Antibody Fv designs against Francisella single-stranded DNA-binding protein

Target, the single-stranded DNA-binding protein of Francisella sp. SYW-9: MSTLNRLTLIGRLGQDPEVKTTEKGLKIANFSIATNGGSKDNPTTTWHRLTVFDKSAEFVEQYYHKGDLVLVDGELENRAYNDKDGNKKYQLQIKVRRTQPLSSARSTNNSDNIPTMEDLNTVDDIAY

Starting Fv, numbered sequentially along each chain: VH: QVQLLESGAELARPGASVKLSCKASGYSFKYSDMQWVRQRPGQGLEWIGAIFAKPGFIRYSQKFKGKATLTADTSSSTASMQLSSLASEDSAVYYCARELFFITYWGQGTSVTVSS VL: DIQMTQSPSSLSASLGGKVTITCKANQDIYEGLAWYQHKPGKGPRLLIYYADDLASGISSRFSGSGSGRDYSFSISNLEPEDAATYYCLQDFSYSDTFGGGTKLEIK

Predicted starting complex, target first:
């Protein structure tokens, strides 16, 4: 029995990618992109946390910047970790399989406001 | 439709240099990766390197550092590879390949023959 | 550069059969692996990317799997057109690496 866990997104970066290197030399880049939804009267913004590794991490570090429009193909992960108090926590993220730049913020009309991470991405903002 | 036009066959002497070109058509050149691969007679495929035309992200196989030099010209949509200090081991068919929207397109190959 | 060990180097199989080819990396490559078909006189053809994703326009008779360092590629219901040399390519690291290739003959 096979399952399916895939998503494709086109969205804009909220900030430049954050890059780290592990002790084993694995390069990891994290970034977030926003997608817009809802209606004209009730617009929504959904933030997606993305992770890329090594070659892709070096590429996005150099060429993905705040406001850029990018294409992402990947799979959803709910990664468990222990905080410093030993409590098990989860972080929802996308393991990126492929990504490609689509446009730069400098080359596009700035009338498309670049969303911020603060806008809608808190528990207090969840509507039912 | 994406098409890749590779330059013609090359005959060179040992120690010389040659420059191979690969002209892309169809899609915007500046947002694609151009790769170079070779196959020596009777051997498997070897990855040489790749160049992302804008803003110019270049990667090389360790074996080909110093042998191959990749460039790209976005105004002519042409990627080029210069092979220097040619030896008989460099006699091969050289392919360019372009990835765009997760599809890979290949040229038909350019033959390079190095003979004394 | 990451080393890729591909096996077998050649194999023969009957029409309608199934074959499996393996590649092993000398370090984890996190599913950054593709499979290519290469026929004489033509450029290589991408079949599988990211270990298990079927490339656009490729028959579902081709499949890939694996993780970590160990990867497999299979062709089911073999057809005469499947006679070719097949290569894995790790595209995880800064520089890519082909496996040594597998020549498939259809008898």
């Amino acid at each position: 029995m096979s399952t399916l866990n895939r998503l494709t997104l086109i969205g804009r970066l909220g900030q430049d990618p954050e890059v780290k290197t592990t002790e084993k030399g694995l390069k990891i880049a994290n970034f977030s992109i926003a997608t817009n939804g809802g209606s004209k009267d009730n617009p929504t913004t959904t933030w997606h946390r993305l992770t890329v590794f090594d070659k892709s991490a070096e590429f996005v570090e150099q060429y993905y910047h705040k406001g850029d429009l990018v294409l992402v193909d990947g799979e959803l992960e709910n990664r468990a970790y222990n905080d410093k108090d030993g409590n098990k926590k989860y972080q929802l993220q996308i393991k990126v399989r492929r990504t490609q730049p689509l446009s730069s913020a400098r080359s596009t009309n700035n009338s498309d406001n670049i969303p911020t991470m603060e806008d809608l991405n808190t528990v207090d903002d969840i509507a039912y | 439709q994406v098409q890749l036009l590779e330059s013609g066959a090359e005959l060179a002497r040992p120690g010389a240099s040659v420059k191979l070109s690969c002209k892309a058509s169809g899609y915007s050149f500046k947002y694609s990766d151009m790769q170079w691969v070779r196959q020596r007679p009777g051997q498997g495929l070897e990855w040489i390197g790749a160049i992302f035309a804008k803003p110019g992200f270049i990667r090389y196989s360790q074996k080909f550092k110093g042998k191959a030099t990749l460039t790209a010209d976005t105004s002519s949509s042409t990627a080029s590879m210069q092979l220097s200090s040619l030896a008989s081991e460099d006699s091969a068919v050289y392919y360019c390949a372009r990835e765009l929207f997760f599809i890979t397109y290949w040229g038909q190959g350019t033959s390079v023959t190095v003979s004394s | 550069d990451i080393q890729m060990t591909q096996s077998p180097s050649s194999l023969s199989a009957s029409l309608g059969g199934k074959v499996t080819i393996t590649c092993k990396a000398n370090q984890d490559i996190y599913e950054g692996l593709a499979w290519y078909q290469h026929k004489p006189g033509k450029g290589p053809r991408l079949l599988i990317y990211y270990a298990d994703d079927l490339a656009s326009g490729i028959s579902s008779r081709f499949s890939g799997s694996g993780s970590g360092r160990d990867y497999s590629f299979s062709i089911s219901n073999l057809e005469p057109e499947d006679a070719a040399t097949y290569y894995c390519l790790q595209d995880f690291s800064y520089s890519d690496t082909f496996g040594g290739g597998t020549k498939l003959e259809i008898k």

All structures were computer models, and the effects on binding were predicted from those interfaces rather than measured.

Design 1. Light Y30→T/F92→Y/S93→V altered CDR-L1 and CDR-L3. Y30 had rested against target L26, F92 had covered target L26, F53 and D54, and S93 had grazed target D54 and K55. The combination was expected to hurt binding. No reliable pose emerged, so the cause was unclear, though a hydroxyl at light 92 may have suited the largely hydrophobic patch poorly.

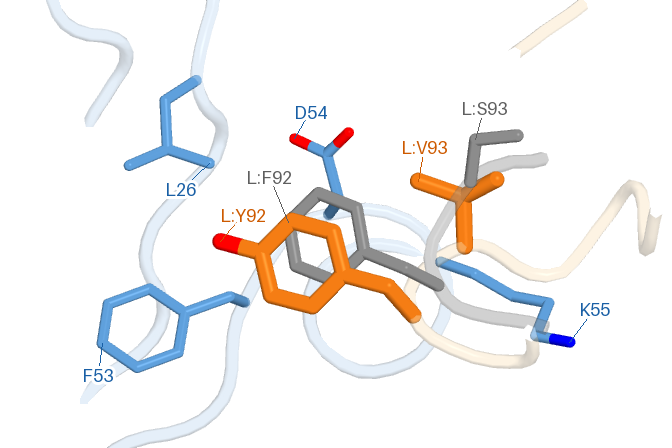
Light F92→Y/S93→V overlaid on the earlier pose near target L26, F53, D54 and K55, with old side chains gray, new ones orange and target residues blue. Dashes in these pictures mark polar contacts in a single prediction; the text counts only contacts that most of the models share.

Design 2. Heavy R59→Y/F101→W/F102→L changed CDR-H2 and CDR-H3. R59 had pressed against the like-charged target K55, F101 had contacted target Q100 and made a backbone hydrogen bond with it, and F102 had lain across target L71, D73, R98 and T99. These mutations were expected to hurt considerably. The complex could not be modelled with confidence; tryptophan may have crowded the interface, but its effect was not isolated.

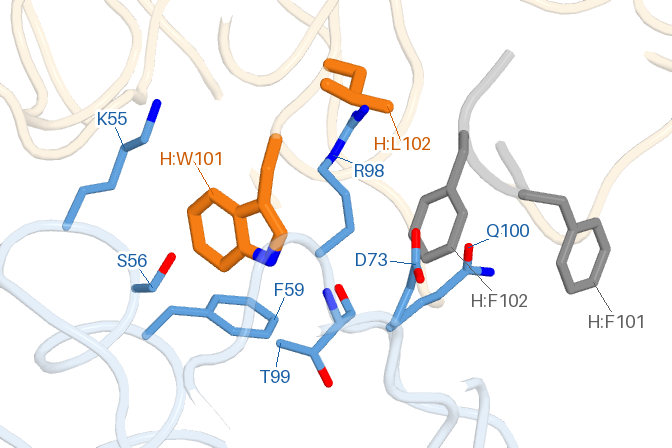
Heavy F101→W/F102→L overlaid on the earlier pose near target F59, R98, T99 and Q100.

Design 3. Heavy F102→V alone shrank the CDR-H3 side chain that had spanned target L71, D73, R98 and T99. It was expected to help, and this design became the current lead. V102 only brushed target R98, while neighboring heavy F101 gained contact with that arginine. Removing the ring probably let the loop settle more favorably against the target strand.

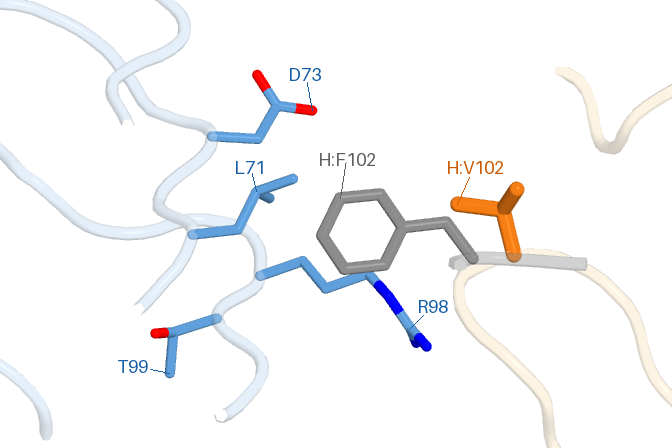
Heavy F102→V beside target L71, D73, R98 and T99.

Design 4. Heavy S32→G/V102→F was combined with light D96→Q. S32, in CDR-H1, had no lasting target contact, V102 had skimmed target R98, and D96, in CDR-L3, had formed a salt bridge with target K55. The set was expected to hurt badly, and it gave no dependable pose. Glutamine could not preserve the charge pairing and the ring at heavy 102 was back, so there were several plausible causes.

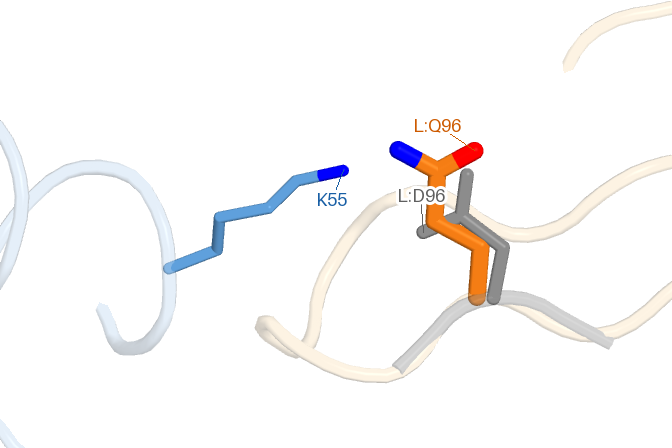
Light D96→Q overlaid on the earlier pose beside target K55.

Design 5. Heavy S32→G and light L33→V changed residues in CDR-H1 and CDR-L1 that had made no consistent contact with the target. Together they were expected to hurt substantially. Neither replacement engaged the target, so contacts did not explain the result. A more flexible heavy loop or looser packing beneath the light loop may have contributed.

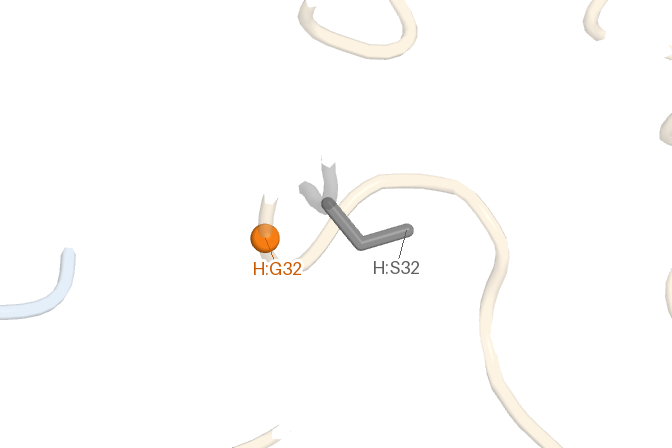
Heavy S32→G, with no target residue near enough to draw.

Design 6. Heavy F57→N/V102→F removed a ring from CDR-H2 and restored one to CDR-H3. F57 had leaned on target E58, F59 and Y63, with a backbone hydrogen bond to Y63, while V102 had lightly touched target R98. This pair was expected to hurt severely. No convincing pose was found. Undoing the mutation from design 3 probably contributed, leaving the asparagine's own effect unknown.

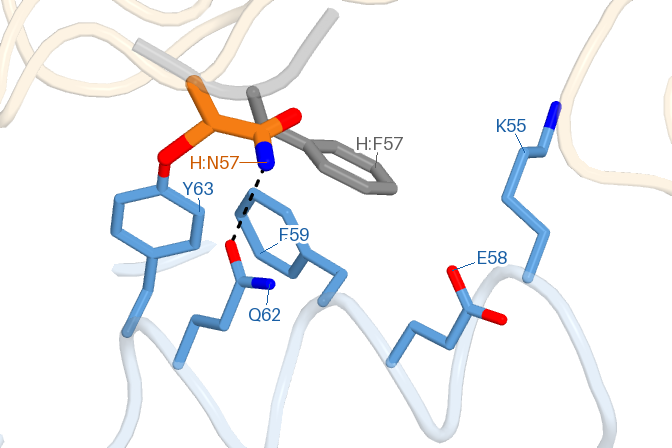
Heavy F57→N near target K55, E58, F59, Q62 and Y63.

Design 7. Heavy R59→G accompanied light Y49→F/D52→W. R59 had sat against target K55, framework Y49 had grazed target D73, and D52, in CDR-L2, had formed a salt bridge with target R97. The mutations were expected to hurt greatly, and the binder's placement was uncertain. Replacing an arginine's acidic partner with a bulky neutral ring was a plausible cost, though inseparable from the other changes.

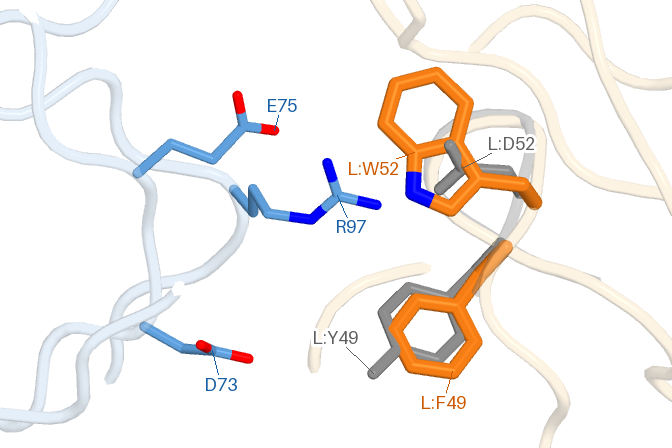
Light Y49→F/D52→W overlaid on the earlier pose near target D73, E75 and R97.

Design 8. Heavy F52→M was joined by light Y30→D/S95→P. F52, in CDR-H2, had contacted F59 and Y63 on the target helix, Y30 had touched target L26, and S95, in CDR-L3, had no persistent target contact. This set was expected to help and was carried forward as the current lead, on top of heavy F102→V. In a shifted pose, M52 kept the old contacts and reached target Q62, as did heavy F57. Light D30 formed a salt bridge with target K95, while P95 stayed clear of the target. Heavy R59 left target K55 to pair with target E58, and heavy E99 switched from target R98 to K55. Better charge matching probably mattered, but no single mutation could be credited.

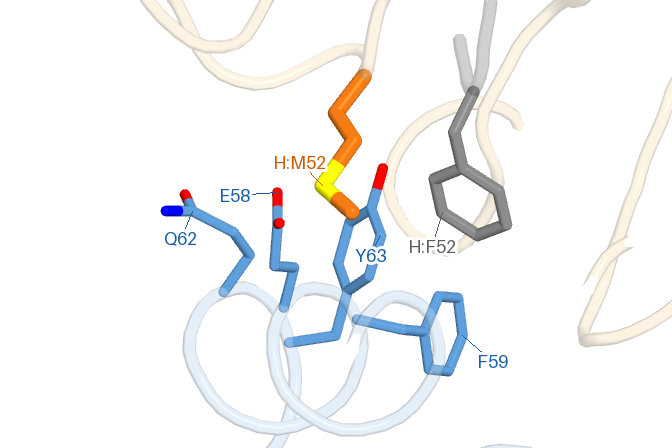
Heavy F52→M beside target E58, F59, Q62 and Y63.

Design 9. Heavy Y31→F and light D52→E were both conservative mutations. Y31, in CDR-H1, had lain against target P101 and S104, and D52 had paired with target R97. They were expected to hurt. F31 retained P101 but lost S104, and E52 made only glancing contact with R97. Light E31 abandoned target K95 for R97. The result suggested that the hydroxyl, the shorter acid's geometry, or both had been useful.

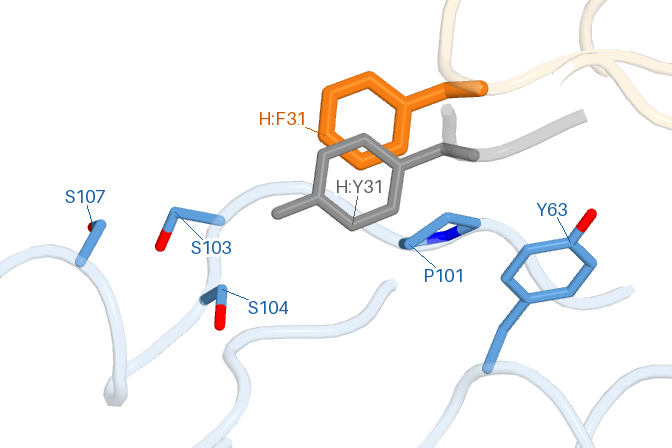
Heavy Y31→F near target Y63, P101, S103, S104 and S107.

Design 10. Heavy F101→D and light F92→V/Y94→K replaced aromatics in both CDR3 loops. F101 had nestled among target S56, F59, V96, R98 and T99. F92 had covered target L26, F53 and D54, with a backbone-to-backbone hydrogen bond to K55, and Y94 had touched target K55 and E58. The changes were expected to hurt heavily, and no trustworthy pose resulted. Likely costs included a charge in a partly hydrophobic pocket, reduced packing, and a lysine beside target K55.

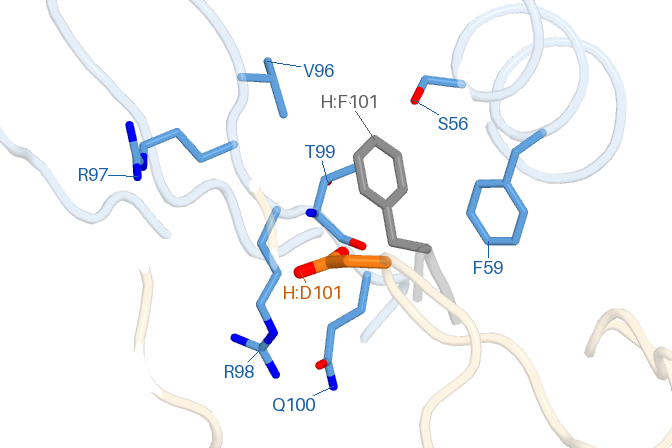
Heavy F101→D overlaid on the earlier pose among target S56, F59, V96, R98 and T99.

Design 11. Heavy Y27→K changed a CDR-H1 residue that had no regular contact with the target. On its own, it was expected to hurt markedly. The pose moved, and K27 just reached target V123. Heavy F101 lost target T99, while light E31 gained a salt bridge with target R97. An aromatic here commonly supports CDR-H1 from within, so its loss may have disturbed the interface indirectly.

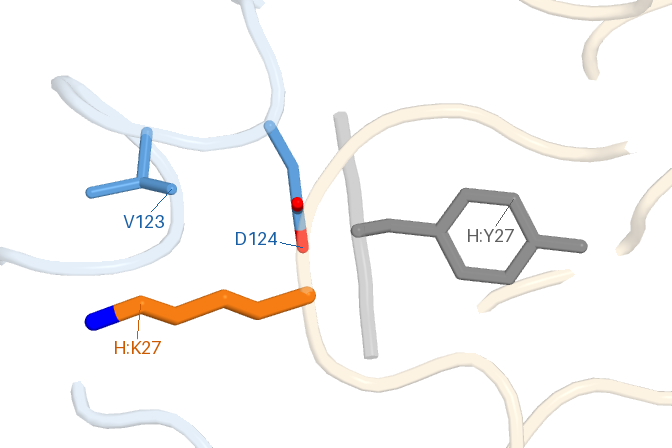
Heavy Y27→K near target V123 and D124, with the old binder overlaid on the new pose.

Design 12. Heavy M52→L was paired with light S93→D. M52 had fitted against target F59, Q62 and Y63, and S93 had touched and hydrogen-bonded to target D54. The pair was expected to hurt sharply. With no credible pose, the reasons remained tentative: aspartate could have repelled target D54, and branched leucine might have followed the helix less well than methionine.

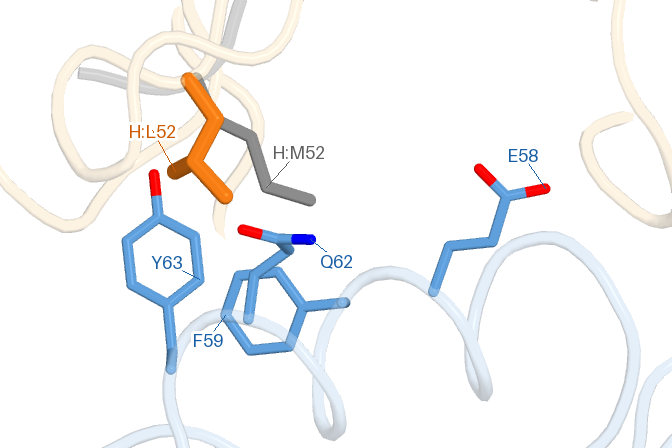
Heavy M52→L overlaid on the earlier pose near target E58, F59, Q62 and Y63.

Design 13. Heavy F57→L/R59→G came with light D53→E. F57 had rested on target E58 and Q62, R59 had formed a salt bridge with target E58, and D53, in CDR-L2, had paired with target R6 and R97. This combination was expected to hurt a great deal, and its pose was unresolved. Glycine left no side chain to engage E58, and the longer acid may have fitted the arginines poorly.

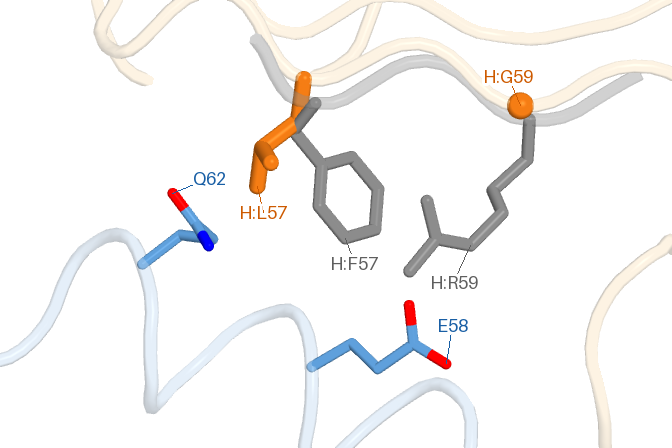
Heavy F57→L/R59→G overlaid on the earlier pose beside target E58 and Q62.

Design 14. Heavy F57→N/R59→H again changed the CDR-H2 residues that had, respectively, touched target E58 and Q62 and charge-paired with E58. The mutations were expected to help, making this design the current lead. The pose shifted, and both N57 and H59 lay against target E58 and hydrogen-bonded to it. Heavy M52 gained target E58 but lost F59, and light Y94 lost E58. Compact hydrogen-bond donors apparently suited this glutamate. Unlike in design 6, N57 was accompanied by H59, heavy V102 and the design 8 mutations, so its value may have depended on context.

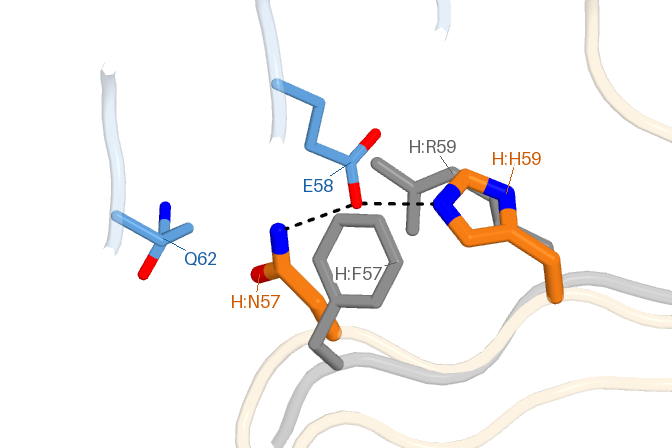
Heavy F57→N/R59→H beside target E58 and Q62.

Design 14 was the best overall, carrying heavy F52→M/F57→N/R59→H/F102→V and light Y30→D/S95→P. Its interface was modelled with confidence, and it was predicted to bind far better than the starting Fv.

Final sequence: VH: QVQLLESGAELARPGASVKLSCKASGYSFKYSDMQWVRQRPGQGLEWIGAIMAKPGNIHYSQKFKGKATLTADTSSSTASMQLSSLASEDSAVYYCARELFVITYWGQGTSVTVSS VL: DIQMTQSPSSLSASLGGKVTITCKANQDIDEGLAWYQHKPGKGPRLLIYYADDLASGISSRFSGSGSGRDYSFSISNLEPEDAATYYCLQDFSYPDTFGGGTKLEIK

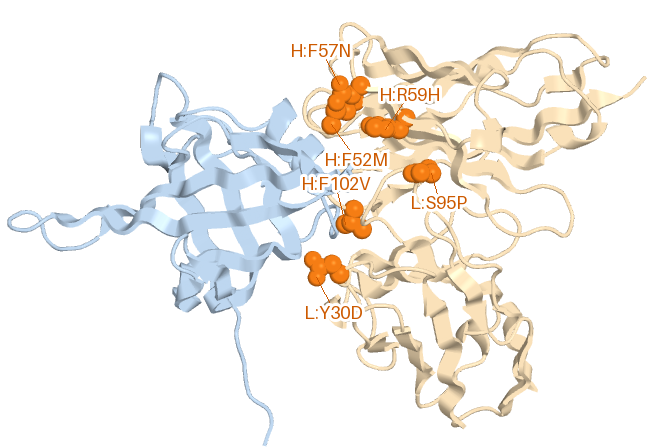
The whole final complex, with the target pale blue, the binder pale orange and side chains differing from the start as orange spheres.

The predictions favored acidic partners for the target's basic residues: heavy E99 and light D96 for K55, light D30 and E31 for K95, and light D52 and D53 for R97, with D53 also reaching R6. Along the target helix, they favored hydrogen-bond donors at heavy 57 and 59 for E58, and flexible heavy M52 against E58, Q62 and Y63. Hydrophobic packing came from heavy F101 near target F59 and V96, heavy L100 and Y31 at target P101, and light F92 over target L26 and F53. Small valine was preferred to phenylalanine at heavy 102, and lysine was disfavored in place of heavy Y27. With less certainty, because these mutations came in groups, the predictions argued against removing or lengthening the paired aspartates, putting glycine at heavy 32 or 59, stripping the rings from heavy 101 and light 92, or placing an acid beside target D54.